# Antibody Fv variants against a cyanobacterial DUF4926 protein

The target is a DUF4926 domain-containing protein from Cyanophyceae. Its site consists mostly of loops, with contributions from strands and helices, and mixes hydrophobic side chains with polar and charged ones.

Target sequence: MKTPQLLDTIAIVKPISIDRLSLMESEYEFNGTLPVGLVGTIVNIHEHNREIDYLVEFADSDGCEFAIAYLQASEFITLQYELTAA

Starting antibody Fv: VH: QVQLVQSGAEVKKPGASVKVSCKASGYTFTKFAINWMRQAPGQGLEWMGWILVLVGLTTYADKFQGRVTFTLDTSISTAYMELSRLRSDDTAVYYCARVAGDFSSELGYWGQGTLVTVSS VL: DVVMTQSPLSLPVTLGQPASISCRSSQSLQESPTVNFLHWYLQKPGQSPQLLIYLASNRASGVPDRFSGSGSGTDFTLKISRVEAEDVGVYYCMQNPGVTYTFGQGTKLEIK

Predicted complex (target, then binder):
């Protein structure tokens, strides 16, 4: 299995609750979750005590970056690459 | 508005395959996964799996692994579910569904359902 | 494998009276202290399922306030404060805290 790396594109494979996020616009408050399949980019990798956290930045439906969260490898898949063009 | 429109009812014999379509409109098709469920007559809902439209990645419920295939035609915003080696207990209404919105994990938009009847 | 158990499976109710439906999960559905990945659907006769309650307690848009959801962890309840004729149908809970989704068996609500 490939180890996730910086700047990898990923898709979440389970819902991620909004209280795990840091939102780019602080006046936003939601009760909700990020949906399965939402795409993000690994922007940092933090290893502590043999546990690896991946800092992932997400874009909204218009492609604007809106949130950042730490994820575990089990919560996403790495996209092999090049998103399908329309 | 968001719509999922499914293909019409089908009658099949045991051992055949069926392919149900789900045409999406009112949103960017690649943005959300498509989920598939079924419901046998007089029975409850059963989740069959999902496909991540953007990348074509599929997850199938264990019960259907090896018999079901999800595919896409993104040029016409359509998802497909194909179930092979049909048995009489595959008689059901089949549904496609999508999450309610950008901050949702719940299934908020459902197709109208497609009755598949498997009879000898 | 997560097992979702609803009770009762059949619920005859007099118009205007309250109704209560229970959903129990074999595993905790709690993501965080305030988030539980449990949703409620109503399937009216001849229709596709429609969302009533998401994340245990939030009413979906357009759902009357006589519907309420509660619970956390493994035990969840849907309540209807005063049953109306349009509430007839089958109620399902559904969970999705991980990759897979599971529905309860359904509770058929009928007017007696």
């Amino acid at each position: 299995m490939k180890t996730p790396q910086l700047l990898d594109t990923i898709a979440i494979v389970k819902p991620i609750s909004i209280d795990r996020l840091s939102l780019m616009e602080s006046e936003y408050e939601f009760n909700g979750t990020l949906p399965v399949g939402l795409v993000g980019t690994i922007v940092n990798i933090h290893e502590h005590n043999r546990e690896i956290d991946y800092l992932v930045e997400f874009a909204d439906s218009d492609g604007c970056e809106f949130a950042i969260a730490y994820l575990q490898a089990s919560e996403f898949i790495t996209l092999q690459y090049e998103l399908t063009a329309a | 508005q968001v719509q999922l429109v499914q293909s019409g009812a089908e009658v099949k014999k045991p051992g055949a395959s069926v392919k149900v379509s789900c045409k999406a409109s009112g949103y960017t098709f690649t943005k959300f996964a498509i989920n598939w469920m079924r419901q046998a007559p007089g029975q409850g809902l059963e989740w069959m799996g999902w496909i991540l439209v953007l990348v074509g990645l599929t997850t199938y419920a264990d019960k259907f692994q090896g018999r079901v295939t999800f595919t896409l035609d993104t040029s016409i915003s359509t998802a497909y579910m194909e179930l092979s080696r049909l048995r009489s207990d595959d008689t059901a209404v089949y549904y496609c569904a999508r999450v309610a919105g950008d901050f949702s994990s719940e299934l908020g938009y459902w197709g109208q359902g497609t009755l598949v009847t498997v009879s000898s | 494998d997560v097992v979702m158990t609803q009770s009762p499976l059949s619920l005859p109710v007099t118009l205007g009276q309250p109704a209560s439906i229970s959903c129990r999960s074999s595993q905790s559905l709690q993501e965080s202290p305030t988030v539980n990945f449990l949703h409620w659907y109503l399937q009216k006769p001849g229709q596709s399922p429609q969302l009533l309650i998401y994340l245990a307690s939030n009413r979906a848009s357009g759902v009357p306030d006589r519907f309420s959801g509660s619970g956390s962890g493994t035990d969840f309840t849907l309540k209807i404060s005063r049953v109306e004729a349009e509430d007839v149908g089958v109620y399902y809970c559904m969970q999705n805290p991980g990759v897979t989704y599971t529905f309860g068996q359904g509770t058929k609500l009928e007017i007696k």

Numbering runs sequentially along each chain and follows no antibody scheme. All structures and binding effects described here are computed and would need experiments to confirm them.

In the starting model, heavy-chain CDR-H3 lies along the target loop around Thr33, while CDR-H2 covers target Val36, Gly37 and Leu79. Light-chain CDR-L1 meets the target stretch from Lys14 to Arg20. Each round mutates the baseline, meaning the best design so far, and is compared with it.

## Round 1: Heavy-chain Phe103Val

Heavy-chain Phe103Val, in CDR-H3, ranks lower than the starting design. The phenylalanine ring sits against target Ile18, Phe30, Leu34 and Phe66, and its backbone hydrogen-bonds to that of Thr33. The variant cannot be placed reliably, so its contacts are unknown, but valine is probably too short to span this hydrophobic cluster.

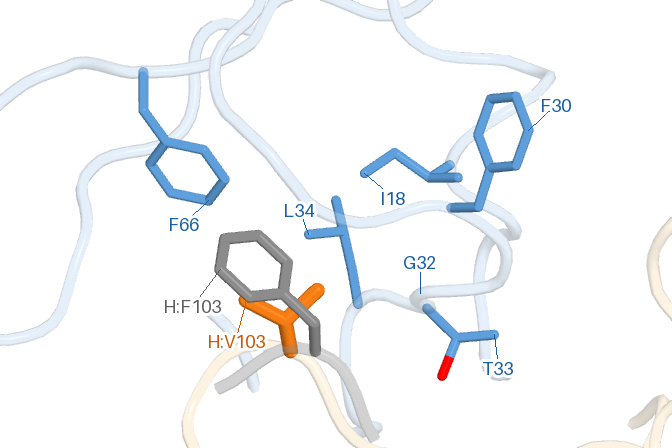
Heavy-chain Phe103Val is shown with the old side chain in gray, the new one in orange, and target residues including Ile18, Phe30, Leu34 and Phe66 in blue. Dashes in these pictures mark polar contacts in a single prediction; a bond that most other predictions lack is treated as absent in the text.

## Round 2: Light-chain Gly98Trp

Light-chain Gly98Trp, in CDR-L3, leaves the modelled interaction about the same and is not kept. Glycine only grazes target Val13, Lys14 and Pro15. Tryptophan rests against target Lys14 and Glu75, and light-chain Phe37 gains contact with target Ser17. Covering charged residues that are otherwise well hydrated may cost as much as the added contact returns.

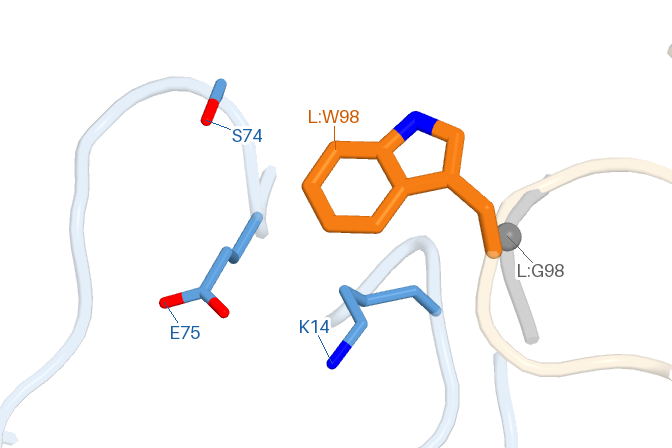
Light-chain Gly98Trp appears with target Lys14, Ser74 and Glu75.

## Round 3: Heavy-chain Asp102Leu

With heavy-chain Asp102Leu, in CDR-H3, the modelled interaction gets far weaker. Aspartate makes only marginal contact with target Thr33, Pro35 and Ser61, and the variant has no dependable binding geometry. These contacts do not explain so large a loss, although the aspartate may help shape the loop that carries heavy-chain Phe103.

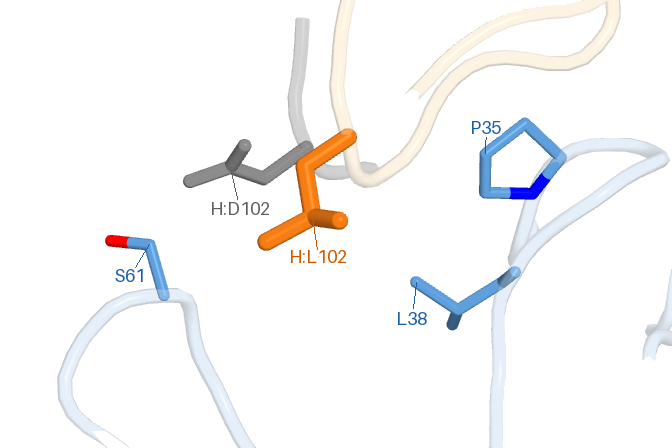
Heavy-chain Asp102Leu is drawn with target Pro35, Leu38 and Ser61.

## Round 4: Heavy-chain Leu54Ala + light-chain Val99Pro

Heavy-chain Leu54Ala + light-chain Val99Pro ranks lower, so the starting design remains the baseline. The CDR-H2 leucine touches target Leu83, and the CDR-L3 valine touches target Val13; the variant's position on the target is uncertain. Alanine removes hydrophobic surface and proline restricts the backbone, and either or both could be responsible.

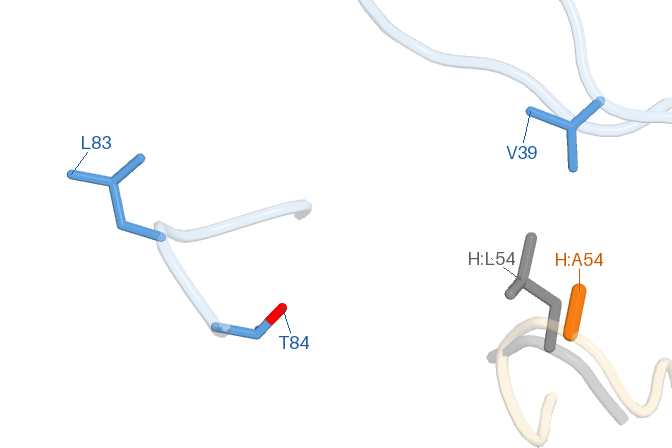
Heavy-chain Leu54Ala is shown with target Val39, Leu83 and Thr84.

## Round 5: Heavy-chain Leu52Ile

Heavy-chain Leu52Ile, in CDR-H2, strengthens the modelled interaction and becomes the baseline. Both isomers lie against target Val36 and Gly37, so the gain involves no new partner. Isoleucine branches closer to the backbone, which may fit better where the target's glycine leaves its own main chain accessible.

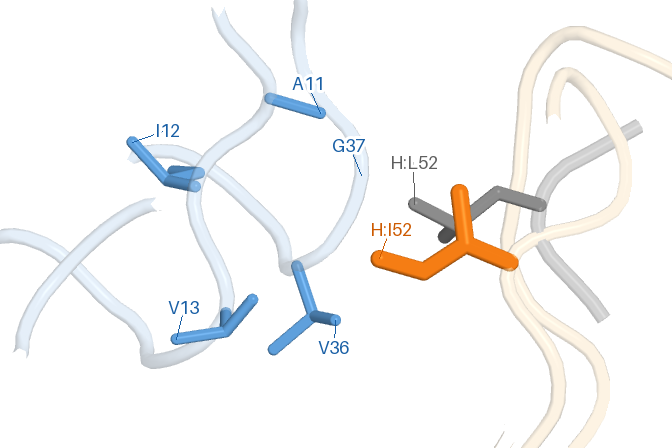
Heavy-chain Leu52Ile appears with target Ala11, Ile12, Val13, Val36 and Gly37.

## Round 6: Heavy-chain Ser104Met

The CDR-H3 mutation heavy-chain Ser104Met ranks lower and is dropped. Its backbone hydrogen bond with target Thr33 survives, heavy-chain Val99 gains contact with target Pro35, and light-chain Asn58 hydrogen-bonds to target Asn31. However, heavy-chain Ser105, light-chain Glu31 and light-chain Val99 lose their packing against target Thr33, Arg20 and Val13, respectively. The longer side chain seems to shift how the Fv is seated.

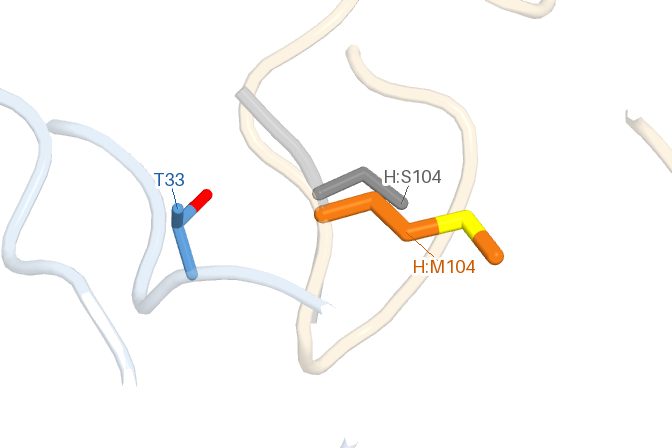
Heavy-chain Ser104Met is drawn beside target Thr33.

## Round 7: Light-chain Gly98Ala

Light-chain Gly98Ala weakens the modelled interaction, and glycine stays. Glycine brushes target Lys14 and Pro15, whereas alanine makes no consistent contact and neighbouring light-chain Val99 loses target Val13. A local change in CDR-L3 shape is plausible. Size alone is an unlikely cause, since tryptophan is tolerated here in the earlier baseline.

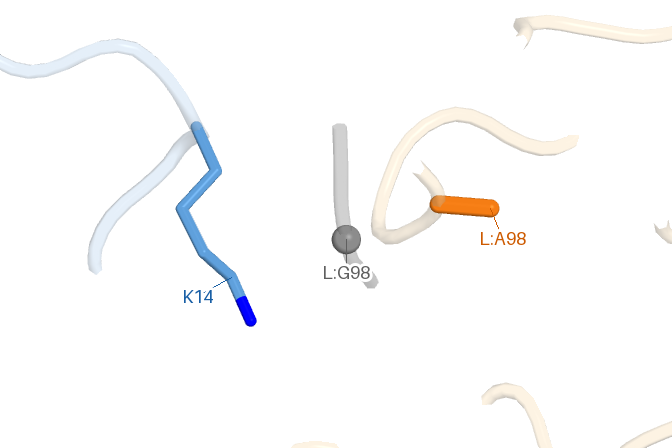
Light-chain Gly98Ala is shown beside target Lys14.

## Round 8: Heavy-chain Leu57Tyr

Heavy-chain Leu57Tyr, in CDR-H2, ranks higher and is carried forward with heavy-chain Ile52. Both side chains contact target Ile77, and the ring probably offers this hydrophobic strand residue a broader face. Elsewhere, light-chain Asn58 gains a hydrogen bond to target Asn31, while light-chain Glu31 comes near target Glu75, a potentially repulsive pairing.

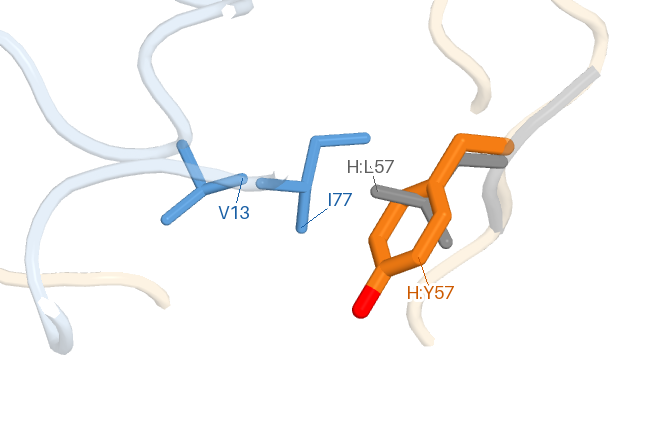
Heavy-chain Leu57Tyr appears with target Val13 and Ile77.

## Round 9: Heavy-chain Phe103Thr + light-chain Tyr101Met

With heavy-chain Phe103Thr + light-chain Tyr101Met, the modelled interaction gets weaker and the baseline stands. Threonine keeps target Phe30 and the backbone bond with Thr33, but loses Ile18, Leu34 and Phe66. In CDR-L3, methionine gives up tyrosine's faint contact with target Val36, and light-chain Asn58 also loses its hydrogen bond. Reduced coverage of the hydrophobic cluster would agree with round 1, though the two mutations' effects cannot be separated.

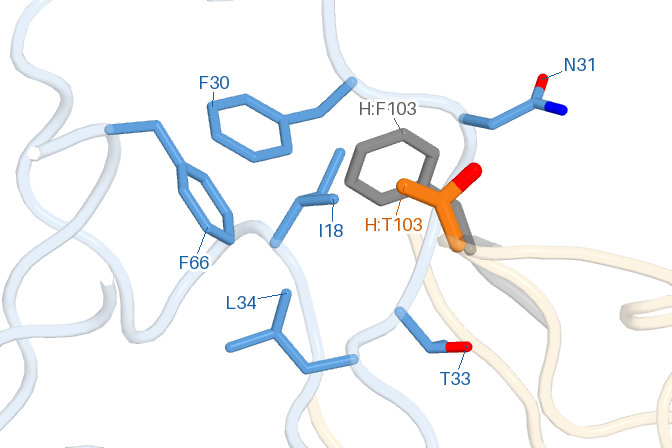
Heavy-chain Phe103Thr is drawn with target residues including Ile18, Phe30, Thr33, Leu34 and Phe66.

## Round 10: Heavy-chain Ser105Gln + light-chain Ser32Lys

Heavy-chain Ser105Gln + light-chain Ser32Lys ranks far lower and is discarded. The CDR-H3 serine sits against target Pro15 and hydrogen-bonds to Thr33 through both backbone and side chain. The CDR-L1 serine touches and hydrogen-bonds to target Asp19. No trustworthy complex emerges for the variant. Although lysine could in principle pair with aspartate, either long side chain may crowd a close-fitting position.

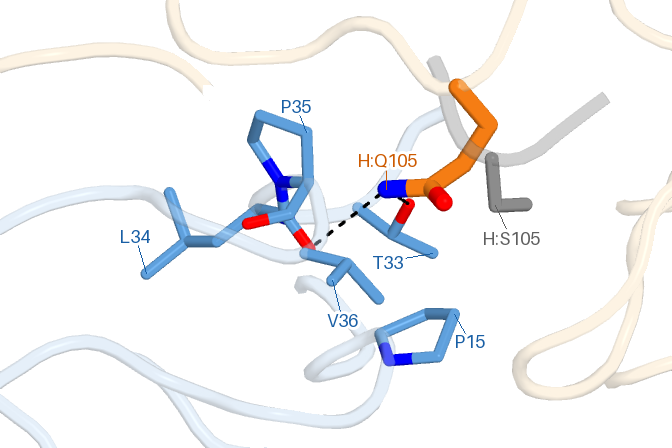
Heavy-chain Ser105Gln is shown with target Pro15, Thr33, Leu34, Pro35 and Val36.

## Round 11: Light-chain Asn58Thr

Light-chain Asn58Thr, in CDR-L2, ranks about level with the baseline, which is retained. The hydrogen bond to target Asn31 disappears, and threonine finds no lasting partner. This bond therefore seems to contribute little, perhaps because water can replace it, and is unlikely to explain the gain in round 8.

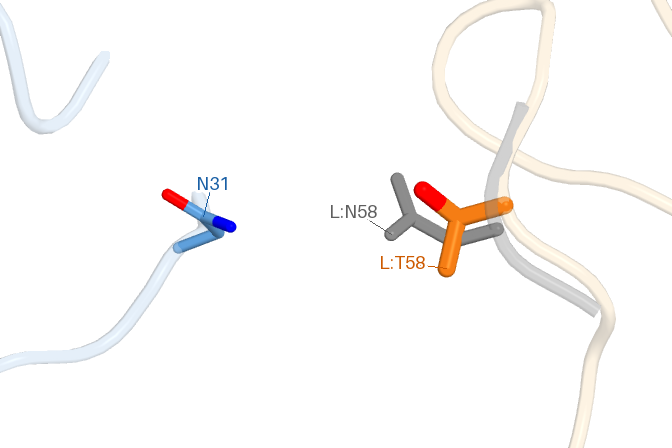
Light-chain Asn58Thr appears beside target Asn31.

## Round 12: Heavy-chain Val99Lys

Heavy-chain Val99Lys, at the start of CDR-H3, makes the modelled interaction far weaker and is rejected. Valine only skims target Pro35, and the variant's placement is unresolved, so direct contacts do not account for the drop. A long, charged side chain may disturb packing at the base of the loop.

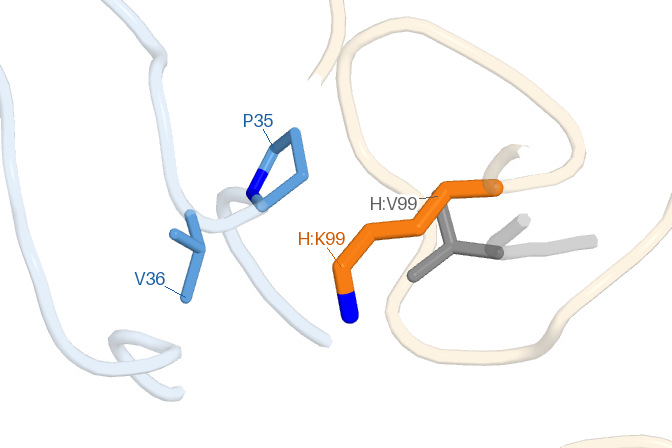
Heavy-chain Val99Lys is drawn with target Pro35 and Val36.

## Round 13: Light-chain Phe37Thr

Light-chain Phe37Thr, in CDR-L1, ranks far lower, leaving the baseline unchanged. Phenylalanine bridges two target loops through Pro15, Ser17 and Thr33, and threonine holds none of these contacts. Light-chain Glu31 and Leu55 also lose packing against target Arg20 and Thr33, respectively. Added contacts from heavy-chain Lys31 to target Ser61 and heavy-chain Leu54 to target Leu83 do not compensate, suggesting that the ring helps seat the light chain.

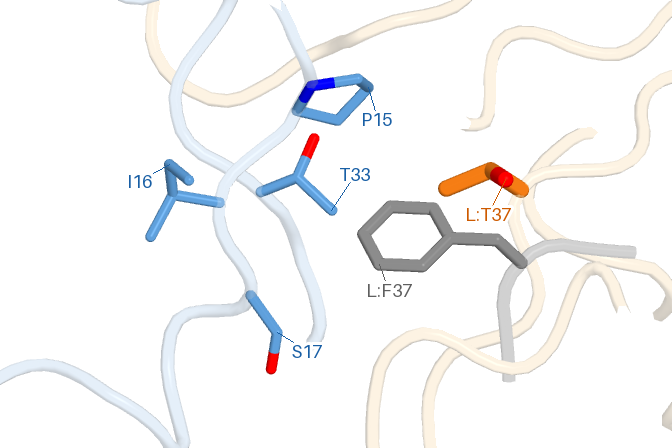
Light-chain Phe37Thr is shown with target Pro15, Ile16, Ser17 and Thr33.

## Round 14: Heavy-chain Tyr57Phe

After heavy-chain Tyr57Phe, the modelled interaction is essentially unchanged, and tyrosine stays. Either ring lies against target Ile77. The hydroxyl thus appears dispensable, which points to the aromatic ring as the source of the advantage over leucine.

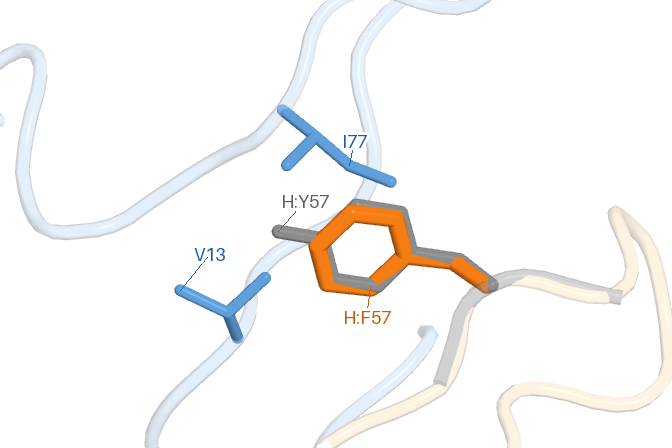
Heavy-chain Tyr57Phe appears with target Val13 and Ile77.

## Round 15: Heavy-chain Ala100Gly + light-chain Ser32Gly

Heavy-chain Ala100Gly + light-chain Ser32Gly ranks higher, and both mutations enter the baseline. Heavy-chain position 100, in CDR-H3, has no persistent target contact before or after. Light-chain Gly32 loses serine's hydrogen bond to target Asp19, but its neighbours engage. Light-chain Pro33 now rests against that aspartate, light-chain Val35 hydrogen-bonds to it through the backbone, and the light-chain Glu31 backbone bonds to target Ser17. Glycine's flexibility may let CDR-L1 settle against the start of the target helix, although neither mutation is tested alone.

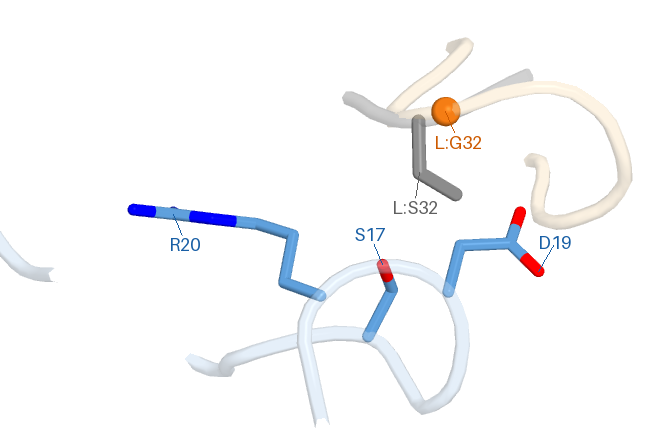
Light-chain Ser32Gly is drawn with target Ser17, Asp19 and Arg20.

## Round 16: Heavy-chain Ser104Trp

Heavy-chain Ser104Trp gives a weaker modelled interaction and is not kept. The backbone hydrogen bond with target Thr33 is lost, leaving only glancing contact with Thr33 and Pro35. Together with the methionine result, this suggests that a large side chain here disturbs the fit of CDR-H3, whether or not that bond survives.

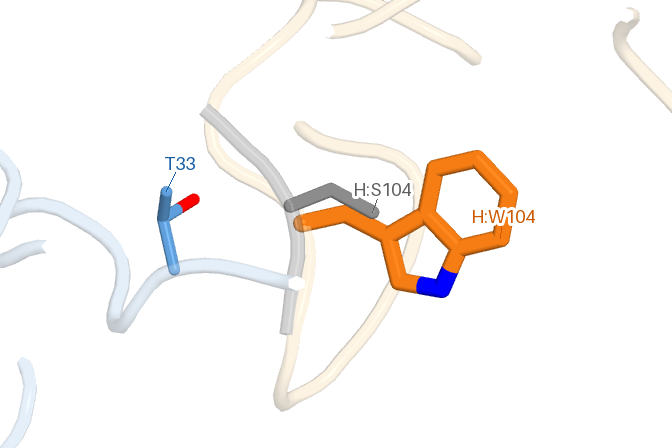
Heavy-chain Ser104Trp is shown beside target Thr33.

## Final design

The best design is the one from round 15, carrying heavy-chain Leu52Ile + Leu57Tyr + Ala100Gly and light-chain Ser32Gly. It ranks far higher than the start, and its interface is predicted with confidence.

Final sequence: VH: QVQLVQSGAEVKKPGASVKVSCKASGYTFTKFAINWMRQAPGQGLEWMGWIIVLVGYTTYADKFQGRVTFTLDTSISTAYMELSRLRSDDTAVYYCARVGGDFSSELGYWGQGTLVTVSS VL: DVVMTQSPLSLPVTLGQPASISCRSSQSLQEGPTVNFLHWYLQKPGQSPQLLIYLASNRASGVPDRFSGSGSGTDFTLKISRVEAEDVGVYYCMQNPGVTYTFGQGTKLEIK

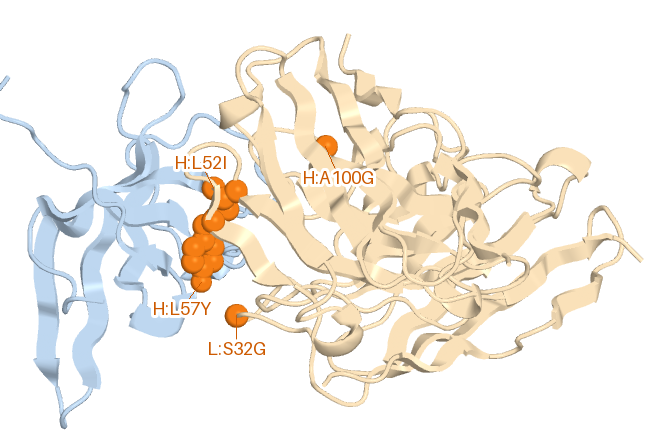
The final complex is shown with the target in pale blue, the binder in pale orange, and side chains that differ from the start as orange spheres.

## What this target wants from a binder

The predictions favor two aromatic anchors: heavy-chain Phe103 against target Phe30, Leu34 and Phe66, and light-chain Phe37 across target Pro15, Ser17 and Thr33. Small residues appear to suit heavy-chain positions 104 and 105, where serines hydrogen-bond to target Thr33, though the evidence for 105 comes from a paired mutation. In CDR-H2, the preferred residues are isoleucine at 52, against target Val36 and Gly37, and tyrosine or phenylalanine at 57, against target Ile77.

On the polar side, the top-ranked model keeps the salt bridges from light-chain Glu31 to target Lys14 and Arg20, which no round tests directly, and brings the CDR-L1 backbone to target Ser17 and Asp19. Glycines at light-chain 32 and heavy-chain 100 are favored as a pair.

The predictions argue against shrinking either aromatic anchor, adding bulk at heavy-chain 104, or placing alanine at light-chain 98. They strongly disfavor lysine at heavy-chain 99 and leucine at heavy-chain 102, even though the original valine and aspartate scarcely reach the target.